Let's begin with the surface our binder covers. It belongs to an HxlR family transcriptional regulator from Actinoalloteichus, and it is built from helices and adjoining loops, with hydrophobic side chains scattered among serines and charged groups.

Here is the target: MNEADELFLSRWYAVRSLLGDKWVPAVLMAVSAGPLRRVEILSTIRSYSLSVEWSNRLDVLHDSILTKVLKKLTDEGLLTRSQKSEVFPPHVSYGLTPAARDFVSAMSAVVDWAGRHEQVIVRARAVRDGVADVDWHGEAESQR

And here is our starting minibinder, 64 residues long: MRERYRYSFPYIQLSAAVRQLVLAIKNGGSPERIREYEELAREFAAELGDPELVPELYEEFMAQ

Here is the predicted structure of the unmutated complex.
């Protein structure tokens, strides 16, 4: 029982770590129909509407960030990187590993939860916006 | 009917395939690439048992 609680938490934090970069879900979704080249992933993610109201900034995926995210996901075993050297230029494609496919599928239940409990999401966002009124109380920071 | 598979992985695959189809058309992609994703979209929609999803998603994404 106590060991099961520790395992639950450790796995929860592991999943949180895998999702640490905000672009991870977008990358996984982009390649869900099959492998894509890096430029195709970039253009696909840039085509997603920015209806992301939770942190509604003009977040544009930059090339250097995508490179880091692709490397991280490949190193972690969530993406395959394959090179078809039919000749030149060498074509590098990124696709989902079986584990990543299972992960995306499992996340659909969480996405469904978010839709069913939209009022919780709205309230949490309102509280976060109100946190700006509290300020960080940086007595140690004499700056604004 | 569609509530049962909306967020399922086959639906995510279908949505991703139609997105690639739309991007290929909008960005002047090759006829081979357009055909490839059209076929994939049809296969994923068939897996869901709902071939009408292809034109519906296509129109939605084209309007974006």
């Amino acid at each position: 029982m106590n060991e099961a609680d520790e395992l639950f938490l450790s796995r929860w934090y592991a999943v949180r770590s895998l999702l640490g970069d905000k672009w991870v879900p977008a990358v996984l979704m982009a390649v869900s129909a099959g492998p894509l080249r890096r430029v195709e992933i970039l253009s696909t993610i840039r085509s997603y509407s920015l209806s992301v109201e939770w942190s509604n900034r003009l977040d544009v995926l930059h090339d250097s960030i995508l490179t880091k995210v692709l490397k991280k996901l490949t190193d972690e075993g969530l993406l395959t990187r394959s090179q078809k050297s039919e000749v030149f230029p060498p074509h590098v494609s990124y696709g989902l590993t079986p584990a990543a496919r299972d992960f995306v599928s499992a996340m659909s239940a969480v996405v469904d939860w978010a839709g069913r409990h939209e009022q919780v999401i709205v309230r949490a966002r309102a509280v976060r916006d109100g946190v700006a009124d509290v300020d960080w109380h940086g007595e140690a920071e004499s700056q604004r | 009917m569609r509530e049962r598979y909306r967020y399922s992985f086959p639906y995510i695959q279908l949505s991703a395939a139609v997105r690639q189809l739309v991007l290929a058309i909008k960005n002047g992609g090759s006829p081979e690439r357009i055909r490839e994703y059209e076929e994939l979209a049809r296969e994923f929609a068939a897996e869901l048992g709902d071939p009408e999803l292809v034109p519906e998603l296509y129109e939605e994404f084209m309007a974006q």

Nothing here has been assayed; every structure and every effect on binding is a model's prediction. Each mutant is made from, and compared with, the best design so far, which we'll call the parent.

## Mutant 1: R33S

Arg33, on the binder's second helix, forms a salt bridge with the target's Glu40. The R33S variant's predicted grip on the target is looser than before. Serine makes no lasting contact, probably because it lacks both the reach and the charge. We keep arginine.

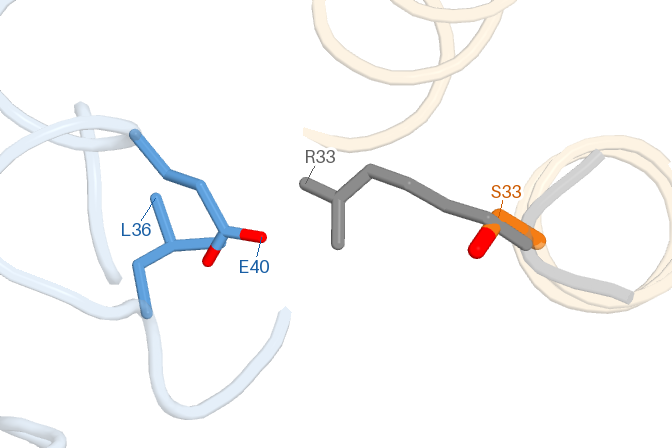
R33S, with the old side chain in gray, the new one in orange, and target residues Leu36 and Glu40 in blue. Each close-up shows one of several predicted models, with close polar atoms joined by dashes; the description keeps to bonds found in a majority of the models.

## Mutant 2: Y37F

One turn along, the binder's Tyr37 just grazes target Pro35 and Leu36. In terms of predicted binding, Y37F makes the binder superior to the parent. The ring now rests against Leu36, and shedding the hydroxyl plausibly suits that greasy neighbor. Elsewhere, binder Arg19 and Asn27 gain hydrogen bonds to target Ser47 and Ser43, respectively. We carry Y37F forward.

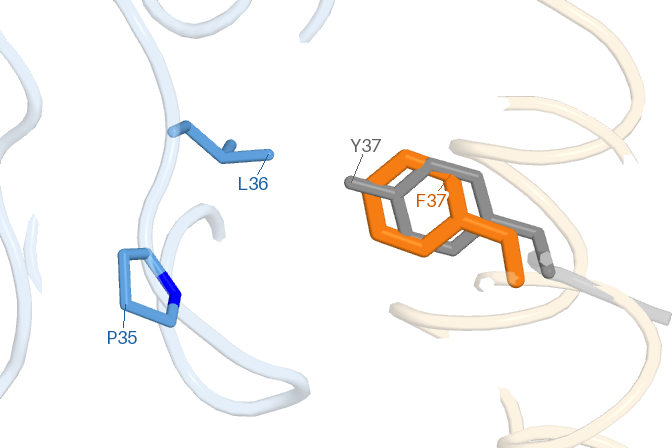
Y37F beside target Pro35 and Leu36.

## Mutant 3: Y5K and Q20N

Tyr5, in the binder's opening loop, has no steady partner, while Gln20, on its first helix, touches target Leu36 and hydrogen-bonds to Thr44. On this prediction, Y5K with Q20N would make binding stronger. Lys5 finds no partner either, and Asn20 keeps Leu36 but loses the hydrogen bond, so the contacts don't explain the gain. Both mutations join the parent.

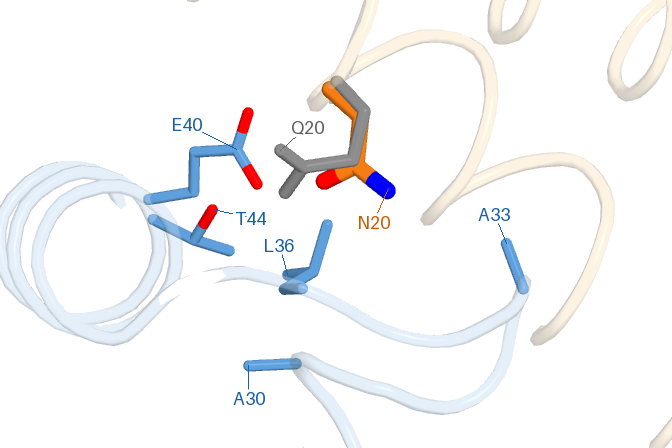
Q20N among target residues including Leu36, Glu40 and Thr44.

## Mutant 4: N20K and L40D

The binder's Asn20 leans on target Leu36, and its Leu40, on the second helix, brushes target Ala33. In silico, N20K with L40D should lower affinity sharply. Both contacts survive, but binder Asn27 loses its hydrogen bond to target Ser43. Placing charges beside nonpolar residues may be the cost, though we can't say which mutation matters more. The parent stands.

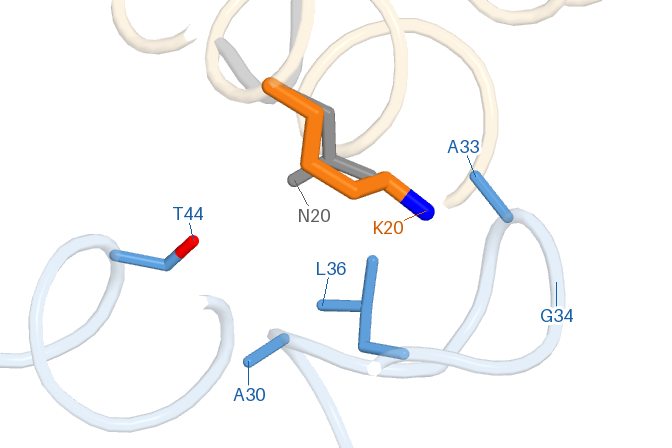
N20K with target residues including Ala33, Leu36 and Thr44.

## Mutant 5: N27D

Now take Asn27 itself, on the binder's first helix, with its hydrogen bond to target Ser43. The N27D variant's modelled grip is about as tight as before. Aspartate, similar in size and also an acceptor, keeps the bond, which may be why little changes. We stay with asparagine.

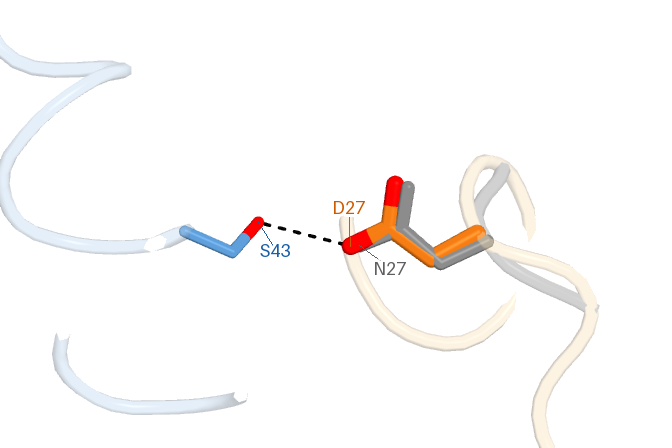
N27D next to target Ser43.

## Mutant 6: F9N and A16Y

On the binder's first helix, Phe9 lies against target Arg101, Val104 and Ser105, while Ala16 skims target Met29 and Ala33. For binding, F9N with A16Y is predicted to be far inferior to the parent. The model can't place this mutant reliably, so we have no new contacts to read. Losing a ring at one site or crowding one into the other could be responsible. We take neither.

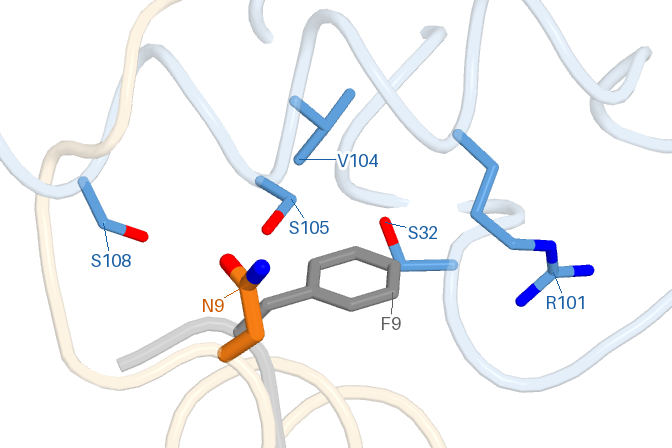
F9N, laid onto the parent's pose, near target Arg101, Val104 and Ser105.

## Mutant 7: F9L and F37M

Here we replace two binder rings: Phe9, on the patch around target Val104, and Phe37, on target Leu36. On this prediction, F9L with F37M would make binding much weaker. Leu9 retains Arg101 and Ser105 but misses Val104, and Met37 holds on to nothing. Being hydrophobic is apparently not enough at one or both sites. Both rings stay.

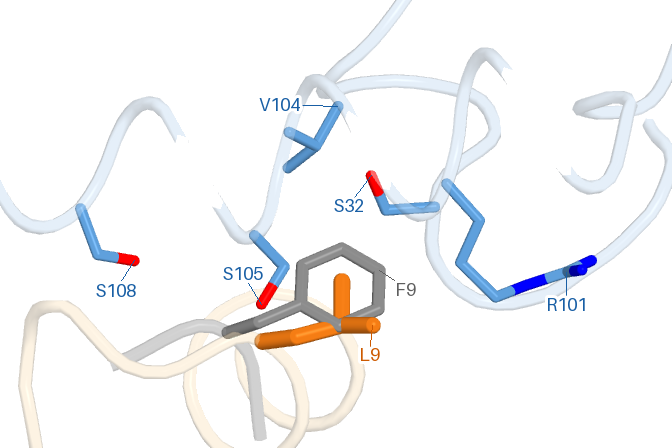
F9L facing target Arg101, Val104 and Ser105.

## Mutant 8: S8Q

Ser8, just before the binder's first helix, makes only glancing contact with target Ser108. In silico, S8Q should lower affinity greatly. No trustworthy bound arrangement emerges, and so faint a contact doesn't explain that. Perhaps space is tight, or serine helps cap the helix. We keep it.

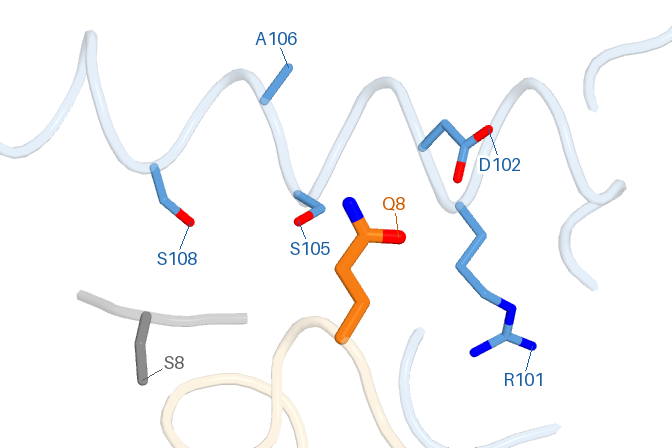
S8Q, superimposed on the parent's pose, near target Ser105 and Ser108.

## Mutant 9: F37V

Back to the binder's Phe37, resting on target Leu36, this time mutated alone. The F37V variant's computed grip is far looser than before. Valine makes no stable contact, and binder Arg33 loses a hydrogen bond to the backbone of target Pro35. A large, flat ring seems best able to span the gap to Leu36, so Phe37 remains.

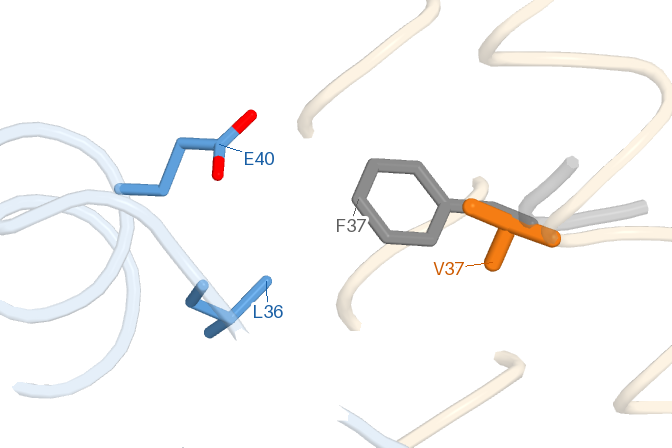
F37V with target Leu36 and Glu40.

## Mutant 10: A16V and R33L

The binder's Ala16 lightly touches target Met29 and Ala33. Its Arg33 bonds to target Glu40 and the Pro35 backbone, despite the like charge of target Arg37 nearby. In terms of expected binding, A16V with R33L is far inferior to the parent. Val16 sits more snugly on both neighbors, but Leu33 merely rests against Glu40. Given R33S, the lost polar bonds are the likelier cause, although valine isn't tested alone. Neither is kept.

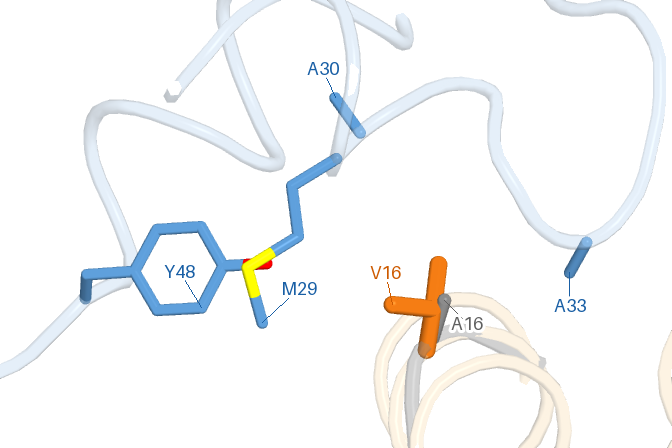
A16V among target Met29, Ala30, Ala33 and Tyr48.

## Mutant 11: F9H and F37N

Again we mutate binder Phe9, from the target's Val104 patch, and Phe37, from its Leu36, now to polar residues. On this prediction, F9H with F37N would make binding much weaker. The mutant's position on the target becomes uncertain. Polar groups probably substitute poorly for hydrophobic packing, and we leave the parent alone.

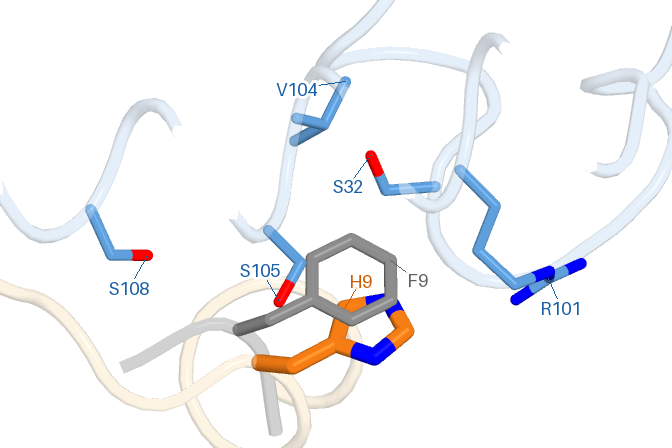
F9H, placed in the parent's pose, by target Arg101, Val104 and Ser105.

## Mutant 12: L40A

The binder's Leu40 only just reaches target Ala33. In silico, L40A should not appreciably alter affinity. Alanine gives up that contact, suggesting it contributes little. So the earlier loss with N20K and L40D probably reflects what was added more than the missing leucine. The parent is unchanged.

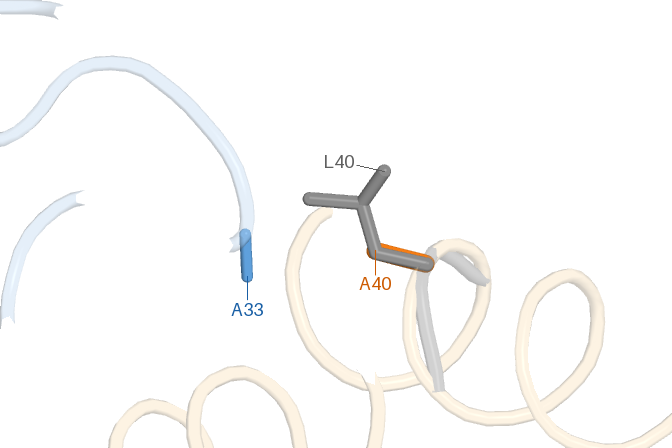
L40A opposite target Ala33.

## Mutant 13: Y7R and R33I

Tyr7, in the binder's opening loop, lies on target Val111, while binder Arg33 holds target Glu40 and Pro35. With Y7R and R33I, the predicted grip is far looser than before. The model settles on no convincing complex. Isoleucine can't make arginine's polar bonds, which may account for some of the loss, but Y7R could contribute too. We drop both.

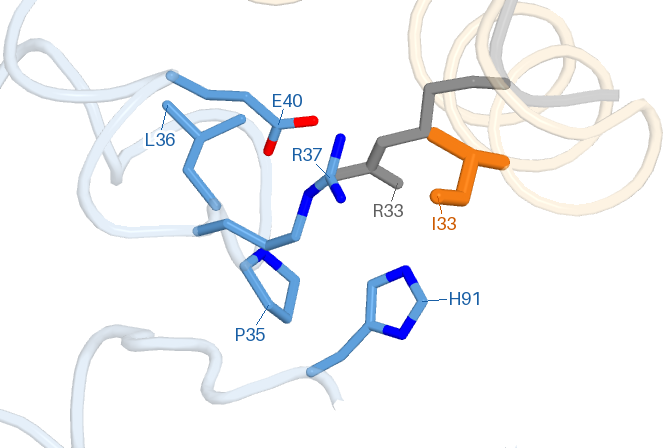
R33I with target residues including Pro35, Arg37 and Glu40.

## Mutant 14: Y7K and R19N

We mutate binder Tyr7, on target Val111, together with first-helix Arg19, which hydrogen-bonds to target Ser47 and lies against Tyr48. For binding, Y7K with R19N is computed to be far inferior to the parent. Lys7 only grazes target Ser108 and Asp112. Asn19 keeps one bond to Ser47, but loses that residue's backbone and Tyr48. Lost packing at either site could explain it, and neither mutation survives.

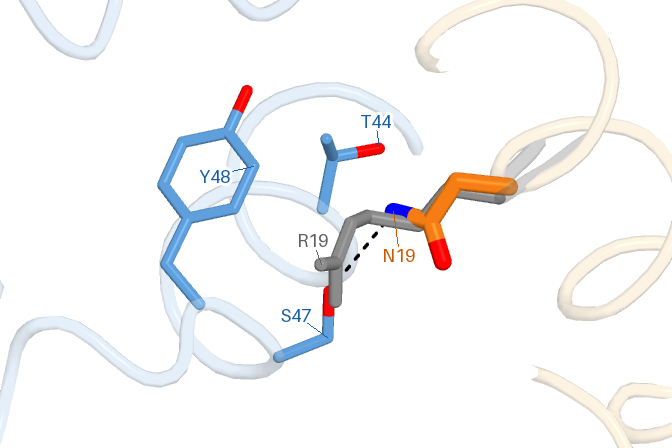
R19N beside target Thr44, Ser47 and Tyr48.

## Mutant 15: R33F

What about a ring in place of binder Arg33, the partner of target Glu40 and Pro35? On this prediction, R33F would make binding much weaker. Phe33 does nestle against target Leu36 and Glu40, but that packing apparently can't repay the salt bridge and hydrogen bond. Arginine stays.

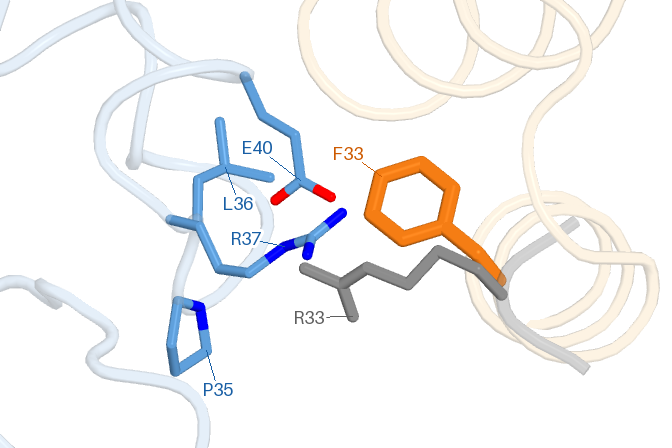
R33F among target Pro35, Leu36, Arg37 and Glu40.

## Mutant 16: Y7T and L53W

The binder's Tyr7 touches target Val111, while Leu53, on its third helix, has no regular contact with the target. In silico, Y7T with L53W should raise affinity. Thr7 keeps Val111 and hydrogen-bonds to target Asp112 and, through its own backbone, to Ser108. Binder Lys5 now forms a salt bridge with Asp112, though binder Gln13 loses a bond to the backbone of target Ser32.

Trp53 makes no steady contact, so a better-seated loop is the tempting explanation, but the two mutations are never separated. We carry both forward.

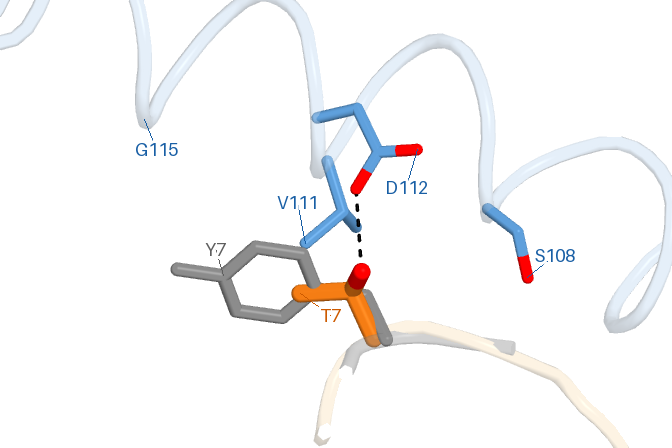
Y7T with target Ser108, Val111, Asp112 and Gly115.

## Mutant 17: R33E and Q64T

The binder's Arg33 still pairs with target Glu40, and its terminal Gln64 brushes target Ser47. With R33E and Q64T, the modelled grip is far looser than before. Glu33 now puts a negative charge beside Glu40, and Thr64 has no lasting partner. Trading attraction for repulsion is the likely main cause. We keep the parent.

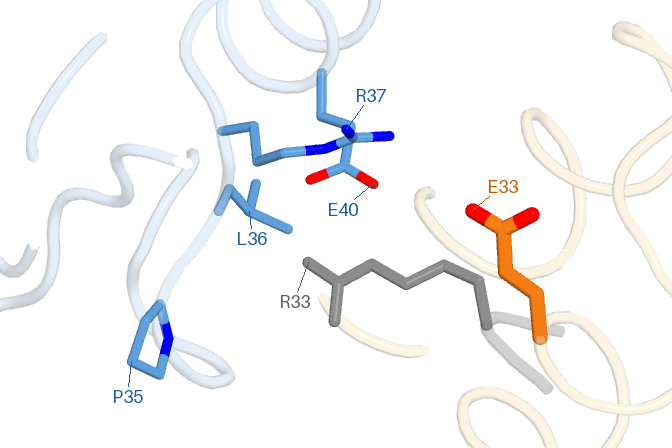
R33E facing target Pro35, Leu36, Arg37 and Glu40.

## What this target wants

Our best design is mutant 16, carrying Y5K, Y7T, Q20N, Y37F and L53W. It is predicted to bind far better than the starting design, with a confidently modelled interface.

Here is its sequence: MRERKRTSFPYIQLSAAVRNLVLAIKNGGSPERIREFEELAREFAAELGDPEWVPELYEEFMAQ

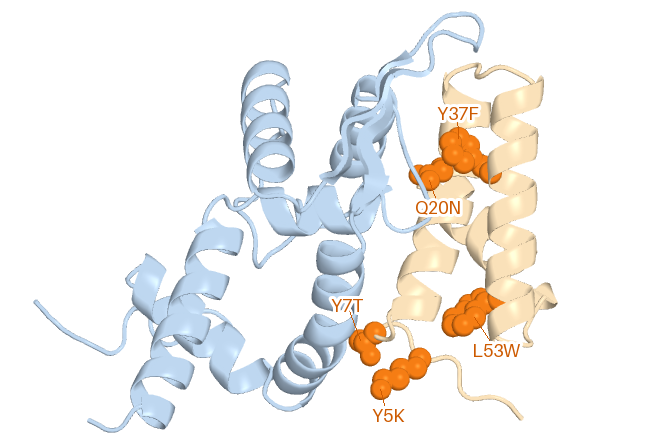
The whole final complex, with the target in pale blue, the binder in pale orange, and side chains that differ from the start as orange spheres.

So what do the predictions favor? The clearest case is on the binder's second helix: arginine at 33, reaching target Glu40 and the Pro35 backbone, and phenylalanine at 37, covering target Leu36. They also favor keeping binder Phe9 against target Val104 and binder Arg19 against target Ser47 and Tyr48, although those two change only in double mutants.

In the binder's opening loop, the favored combination is Lys5 and Thr7, both engaging target Asp112, followed by a small serine at 8. Binder Ala16 and Asn20 sit against target Ala33 and Leu36, respectively. There is some freedom at 27, where aspartate serves as well as asparagine, and at 40, where alanine suffices.

The predictions argue against removing or reversing the charge at 33, giving up the ring at 37, or lengthening Ser8 to glutamine. More tentatively, they warn against replacing the ring at 9 or adding charges beside the target's Ala33 and Leu36.